Mutations in a minibinder against FAD synthase

The binder covers a largely nonpolar surface on FAD synthase from Methanocorpusculum labreanum, formed by a loop near the N terminus and the helices and loops around it. The binder has 63 residues in three helices. All structures and binding changes described here come from computation, not experiment.

Target sequence: MKKIVATGTFDILHPGHIYYLEESKKLGDELWVIVAREKNVVHKPRPIVSEDQRLKMIQSLKCVDHAVLGDQTDMYKPIREIDPAVITIGFNQKWSEEKLRADLAERNICADVVRISEYTGMPFTSSTKIIDEAVRRRTK

Starting binder: SEEEQKELLEELKEDVKAMKKYMKKHKKKYTEIEYKLMEENVKILEKVIKNEDHEAVESYFSQ

Predicted complex (target, then binder):
């Protein structure tokens, strides 16, 4: 059984979130989603929707097999417990793939890291304003 | 600034408009529950716009 972990805040559910999770699910057999806790969303305005409601909405999605809240202090604790083959990150997440791979290796977590490309047919997601210039130039 | 807040509010109005159009065109891609949840979240954004809740507008574009 190949487990996939996807992460995110998932504030204000929209088609872009569903696309990201569906593409993540295609990489394996079982999709686990780690939903960010409100207290762990720092350096930006707090989410509009509560973490409990965000968790409930994500668990309701067809492609999601399991949804959990992130750990209050150790972001790698739920990842270690799930023991995924692949961890996905969204196009607009500011996480460096190389740094994430290094941090996982340092903690003896054997998972591939895959960044899911943005679906350019959805011009309305909040992520369209945070697109890296290089990626923006590659998309029409 | 007040000008930046006005610009972000207008951008949110355009995003909501585009989101509703996309959802209607692609309704068959989603389960009834998924579509309903997205509609409820659109209503949340519409209230943010009506109230000119700039903190929520900034939160939306920070995610």

Initially, binder helix 1 lies against target P15 and F124, helix 2 covers I12, L13 and M57, and helix 3 follows the target loop from K44 to I48. Each variant is made from, and compared with, the best design so far, called the reference.

(1) D15->L/Y22->V is predicted to weaken binding greatly. In the reference, both binder residues touch target F124, and the tyrosine also reaches P15, Y119 and M122. The variant cannot be placed reliably on the target. Valine is probably too short to replace the ring, although the leucine may contribute.

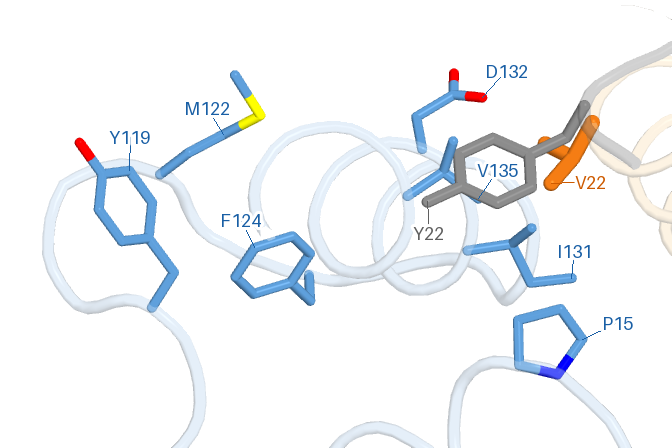
Y22->V near target P15, Y119, M122 and F124, with the old side chain gray, the new one orange and target residues blue. Here and below, any dashes link polar atoms that lie close in one sampled model; the description keeps to bonds found in a majority of the models.

(2) With M19->K/L37->I, predicted affinity is far lower. Binder M19 normally rests on target H14 and F124, and binder L37 on target L13 and M57. No dependable complex emerges. Burying a lysine charge could be costly, as could moving a side-chain branch closer to the backbone of helix 2.

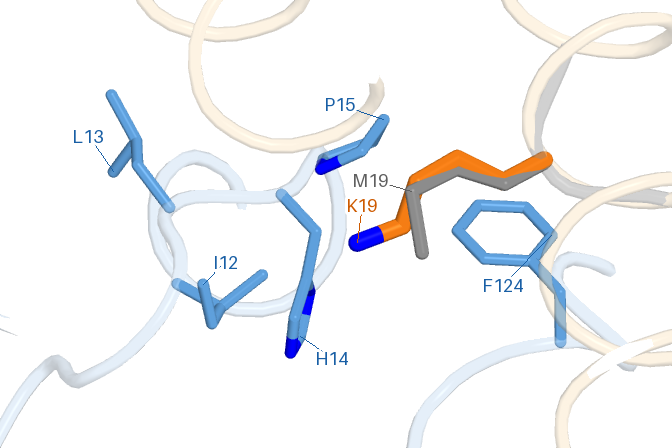
M19->K, overlaid on the reference pose, near target H14, P15 and F124.

(3) M19->Y/E58->S leaves predicted binding about the same. The tyrosine keeps target H14 and F124, adds P15 and M122, and hydrogen-bonds to the L13 backbone. Binder Y22 gains a hydrogen bond to target Y119, but binder Y30 and M38 lose some packing, which may cancel the gains. Position 58 only grazes target P45 either way, and neither mutation is kept.

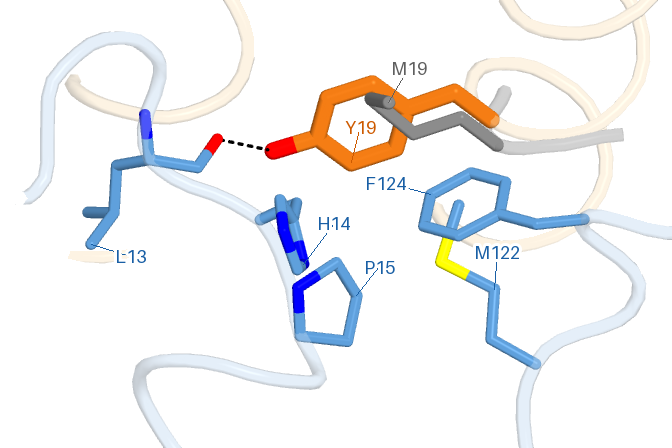
M19->Y beside target L13, H14, P15, M122 and F124.

(4) M38->P/S59->A is far inferior by the score. Binder M38 sits against target L13, H14, P15 and I18 in the reference, while binder S59 hydrogen-bonds to the target R46 backbone. The variant's placement is uncertain. Proline probably disturbs helix 2, and alanine lacks serine's hydroxyl, so either could be responsible.

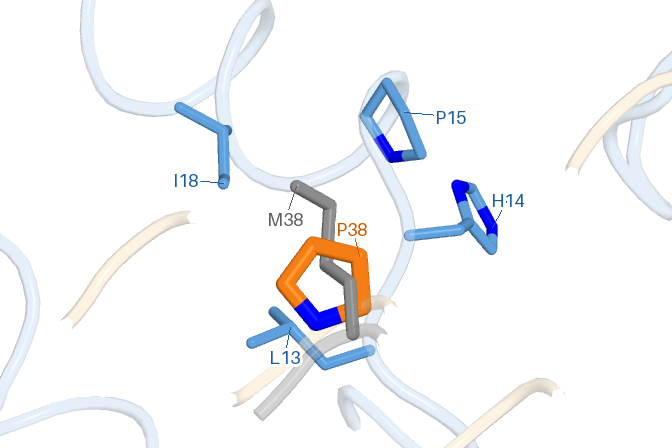
M38->P, overlaid on the reference pose, near target L13, H14, P15 and I18.

(5) For Y30->M/L37->F, predicted binding is much weaker. The mutations remove a ring that lies on target P15 and I18, and introduce one where leucine meets target L13 and M57. Lost coverage and crowding are both plausible, but there is no trustworthy pose to distinguish them.

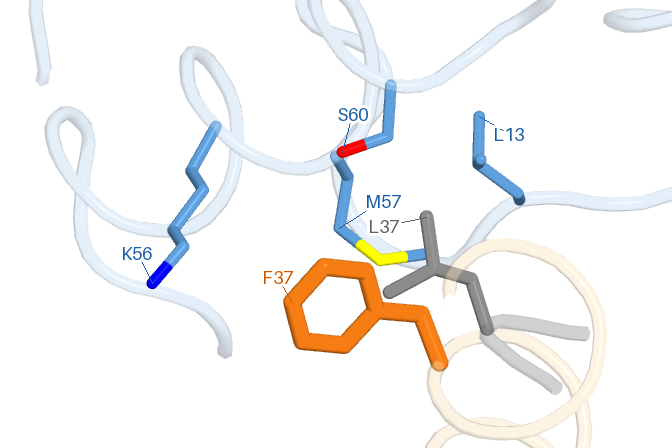
L37->F near target L13, M57 and S60.

(6) D15->E/A18->S is predicted to strengthen binding. The longer glutamate keeps both the charge and the contact with target F124, whereas serine only brushes the ring that alanine rested on. Elsewhere, binder F61 gains contact with target I131. These small shifts do not clearly explain the gain. Both mutations enter the reference.

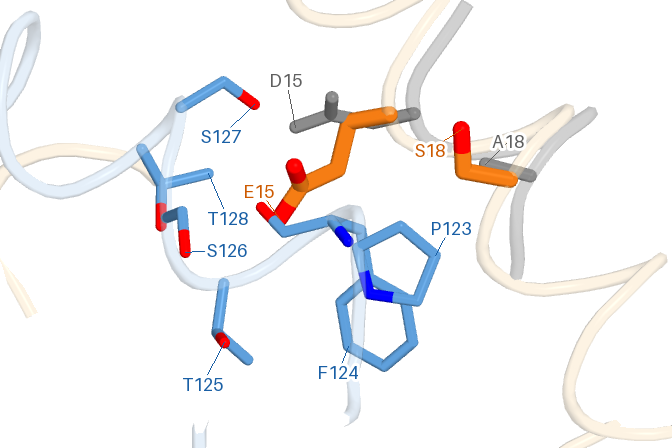
D15->E/A18->S near target P123, F124 and T125.

(7) Y22->A/N41->T/E55->R gives far lower predicted affinity. Alanine removes the ring covering target P15, M122 and F124. Threonine replaces an asparagine that contacts target I12, L13 and M57 and hydrogen-bonds to the L13 backbone. Binder E55 scarcely reaches the target, making the first two changes likelier causes, though no reliable complex is obtained.

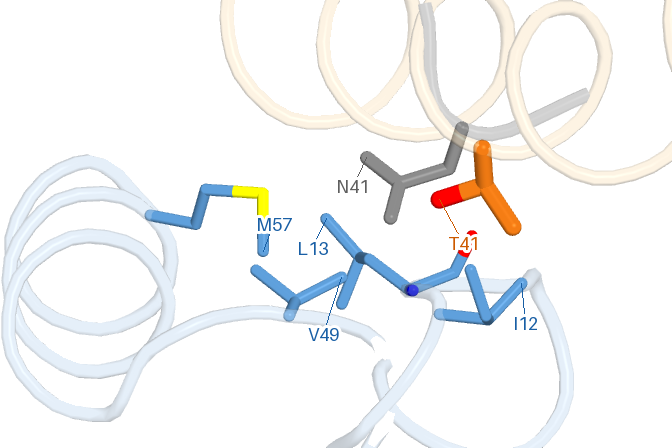
N41->T, overlaid on the reference pose, near target I12, L13 and M57.

(8) E7->L/N41->M is superior by the score and becomes the reference. Binder position 7, previously without a stable partner, now meets target A134. Methionine retains target I12, L13 and M57 but gives up the backbone hydrogen bond, and binder I44 loses contact with target I12. A flexible, nonpolar chain may suit this greasy patch better than an amide, although the leucine could equally account for the gain.

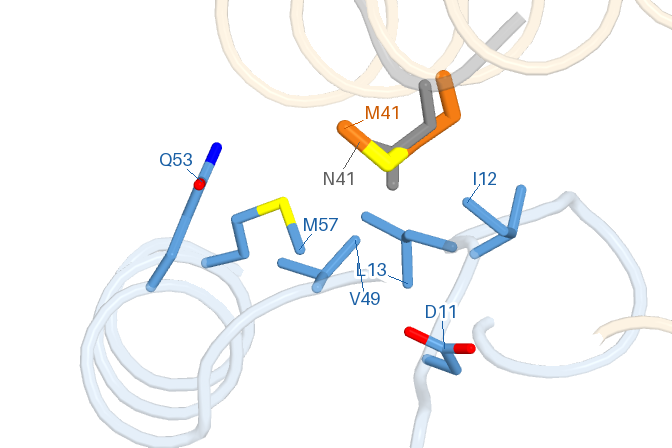
N41->M among target I12, L13, V49 and M57.

(9) L37->Q/M38->F/F61->Y is predicted to weaken binding sharply. In the reference, binder L37 touches target M57, binder M38 covers target L13, H14, P15 and I18, and binder F61 meets target S127. The new contacts cannot be assigned with confidence. Added polarity at 37 or a rigid ring at 38 may spoil the fit of helix 2.

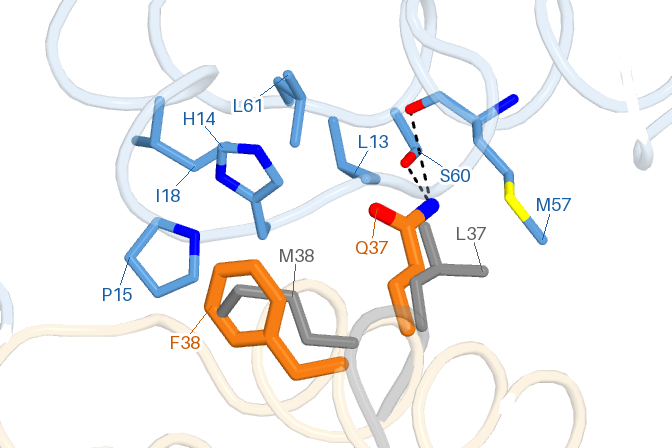
L37->Q/M38->F near target L13, P15, I18 and M57.

(10) With K27->P/F61->I/S62->L, predicted binding is far weaker. Position 61 trades its packing and backbone hydrogen bond with target S127 for contact with I131, and position 62 loses target K44 and P45. Binder Q63 also loses its hydrogen bond to the target P45 backbone. Position 27 has no persistent contact before or after, but proline could distort helix 1.

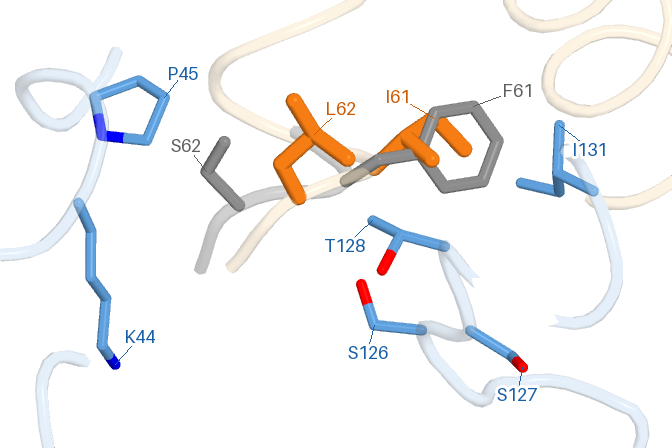
F61->I/S62->L near target K44, P45, S127 and I131.

(11) S1->G/S18->A/M19->L has higher predicted affinity, and all three mutations are carried forward. Position 19 shifts from target H14 and F124 to P15 and M122, while binder Y22 gains contact with target G121 and a hydrogen bond to Y119. Position 18 leaves target P123 and only skims M122, and position 1 stays unengaged. Leucine may seat helix 1 better, but its effect is not isolated.

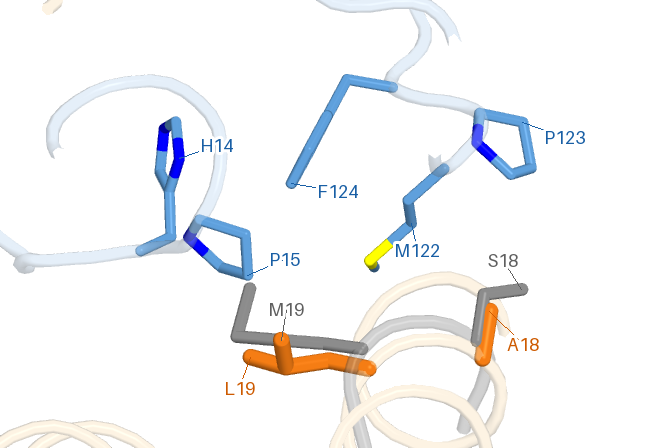
S18->A/M19->L near target P15, M122, P123 and F124.

(12) E3->K/Y22->W is inferior by the score. Tryptophan keeps the tyrosine's packing partners, target P15, Y119, G121 and M122, but its hydrogen bond goes to the G121 backbone instead of Y119. Lysine loses glutamate's marginal contact with target R137 and R138, and binder L8 loses target I130. Either the altered ring or charge repulsion could unsettle helix 1.

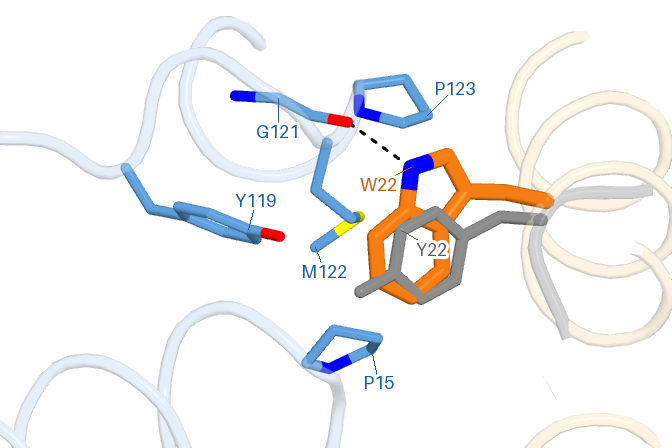
Y22->W beside target P15, Y119, G121 and M122.

(13) For E15->W/M41->W, predicted affinity is much lower. Binder E15 normally lies on target F124, and binder M41 fits against target I12, L13 and M57. The variant has no well-defined binding position. Tryptophan may be too bulky for the methionine's site, though the ring at 15 could also interfere.

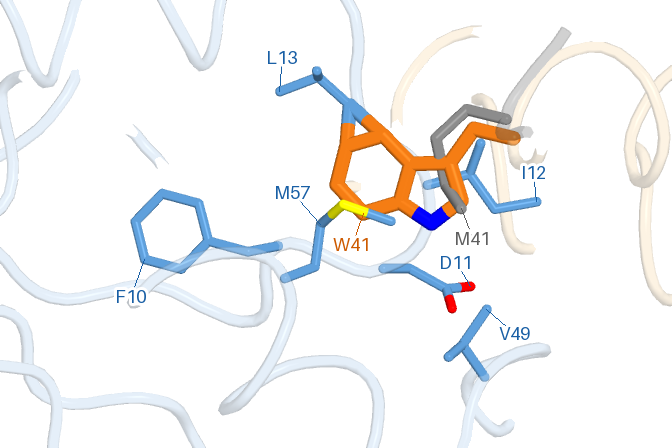
M41->W among target I12, L13, V49 and M57.

(14) Y22->E/M41->R is predicted to weaken binding severely. Glutamate replaces the ring spanning target P15, Y119, G121 and M122, and arginine replaces the methionine on target I12, L13 and M57. No convincing pose results. Both put charge against mostly nonpolar surface, where shedding water is probably expensive.

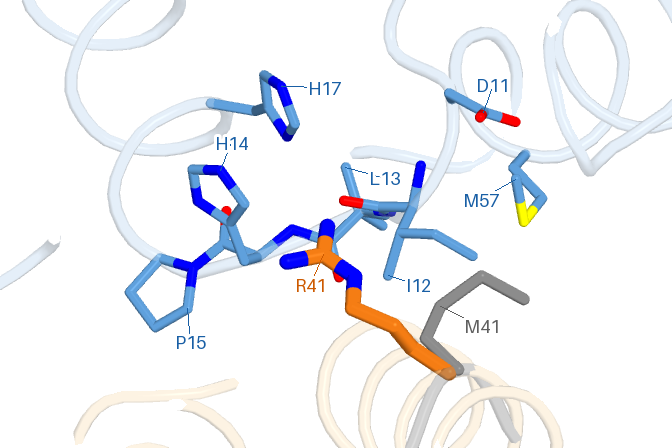
M41->R, overlaid on the reference pose, near target I12, L13 and M57.

(15) L45->E/Y60->W is far inferior by the score. Both original binder residues contact target I12, one from helix 2 and one from helix 3. A charge and a larger ring could each disrupt the packing around this isoleucine, although the variant's arrangement remains unresolved.

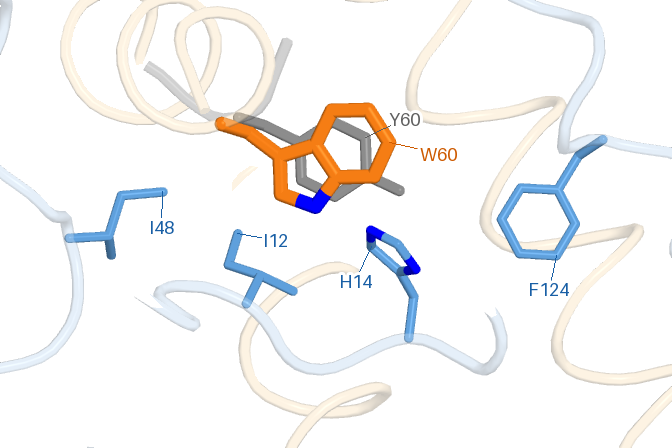
Y60->W near target I12, H14, I48 and F124.

(16) With E11->D/Y60->Q, predicted binding is much weaker. Binder E11 reaches target T125 and I130 in the reference, and binder Y60 rests on target I12. Aspartate may fall short of its partners, and glutamine offers no aromatic face. The modelled complex is too uncertain to confirm either explanation.

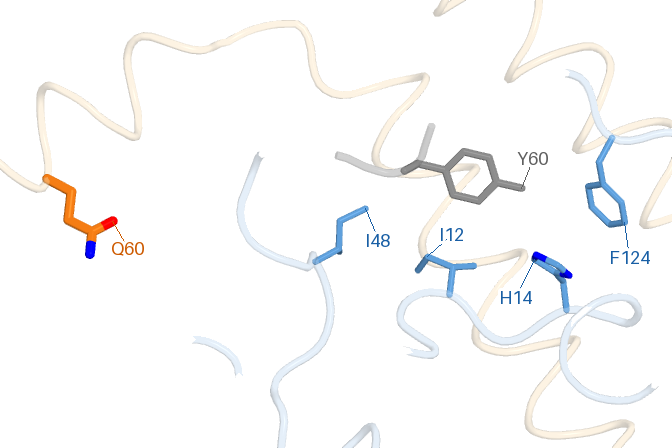
Y60->Q, overlaid on the reference pose, near target I12, H14 and I48.

(17) E34->Q/M41->I gives far lower predicted affinity. Binder E34 normally touches target L61 and hydrogen-bonds to the K62 backbone, a bond that an amide may make less well. Isoleucine keeps position 41 nonpolar, but its short, branched shape may fit target I12, L13 and M57 poorly. The variant lacks a reliable pose, and the reference stands.

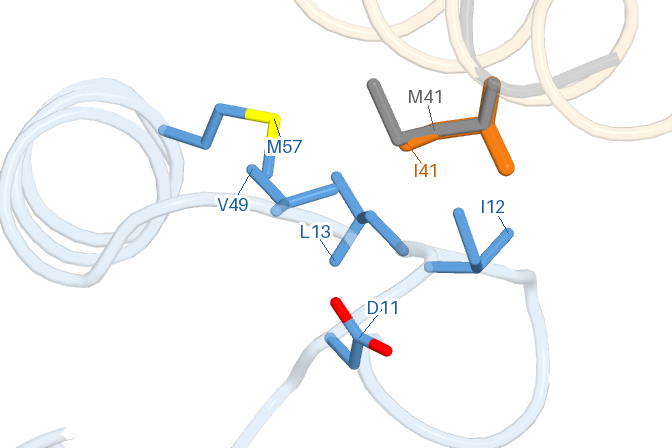
M41->I, overlaid on the reference pose, near target I12, L13 and M57.

The best design overall is variant 11, whose predicted binding is far stronger than that of the starting binder. It carries S1->G/E7->L/D15->E/M19->L/N41->M, with position 18 back at alanine.

Final binder: GEEEQKLLLEELKEEVKALKKYMKKHKKKYTEIEYKLMEEMVKILEKVIKNEDHEAVESYFSQ

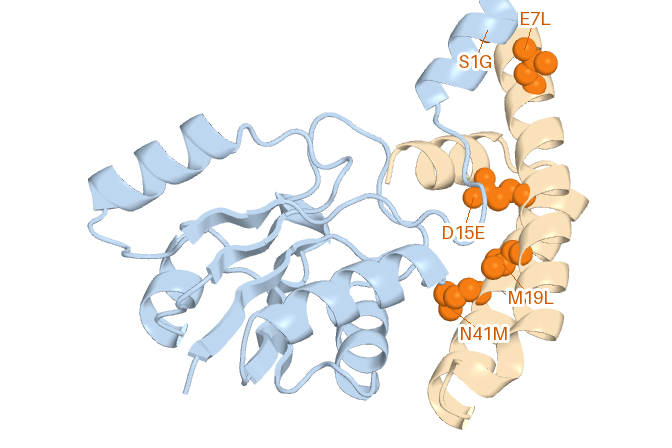
The final complex, with the target pale blue, the binder pale orange and side chains that differ from the start as orange spheres.

The predictions favor a binder with a nonpolar center on helix 2: L37 against target L13 and M57, M38 against target H14, P15 and I18, and M41 against target I12, L13 and M57. Binder L45 and the ring of Y60 complete the cover over target I12. On helix 1, they favor leucine at 19, where tyrosine also appears tolerated, and tyrosine at 22, which both covers target P15 and M122 and hydrogen-bonds to Y119. Binder L7, E11 and E15 extend this face over target A134, I130 and F124, respectively. At the edges, binder E34, S59 and Q63 hydrogen-bond to the target backbone, and binder E4 forms a salt bridge with target R138.

Every variant combines mutations, so preferences at single positions remain inferences. Within that limit, the predictions disfavor charge at binder positions 19, 22, 41 and 45, loss of the rings at 22 and 60, and proline within helices. They also suggest that shape matters alongside hydrophobicity: variants with aromatic side chains at 37, 38 or 41, or beta-branched ones at 37 or 41, all have much weaker predicted binding, leaving leucine at 37 and methionine at 38 and 41 as the favored choices.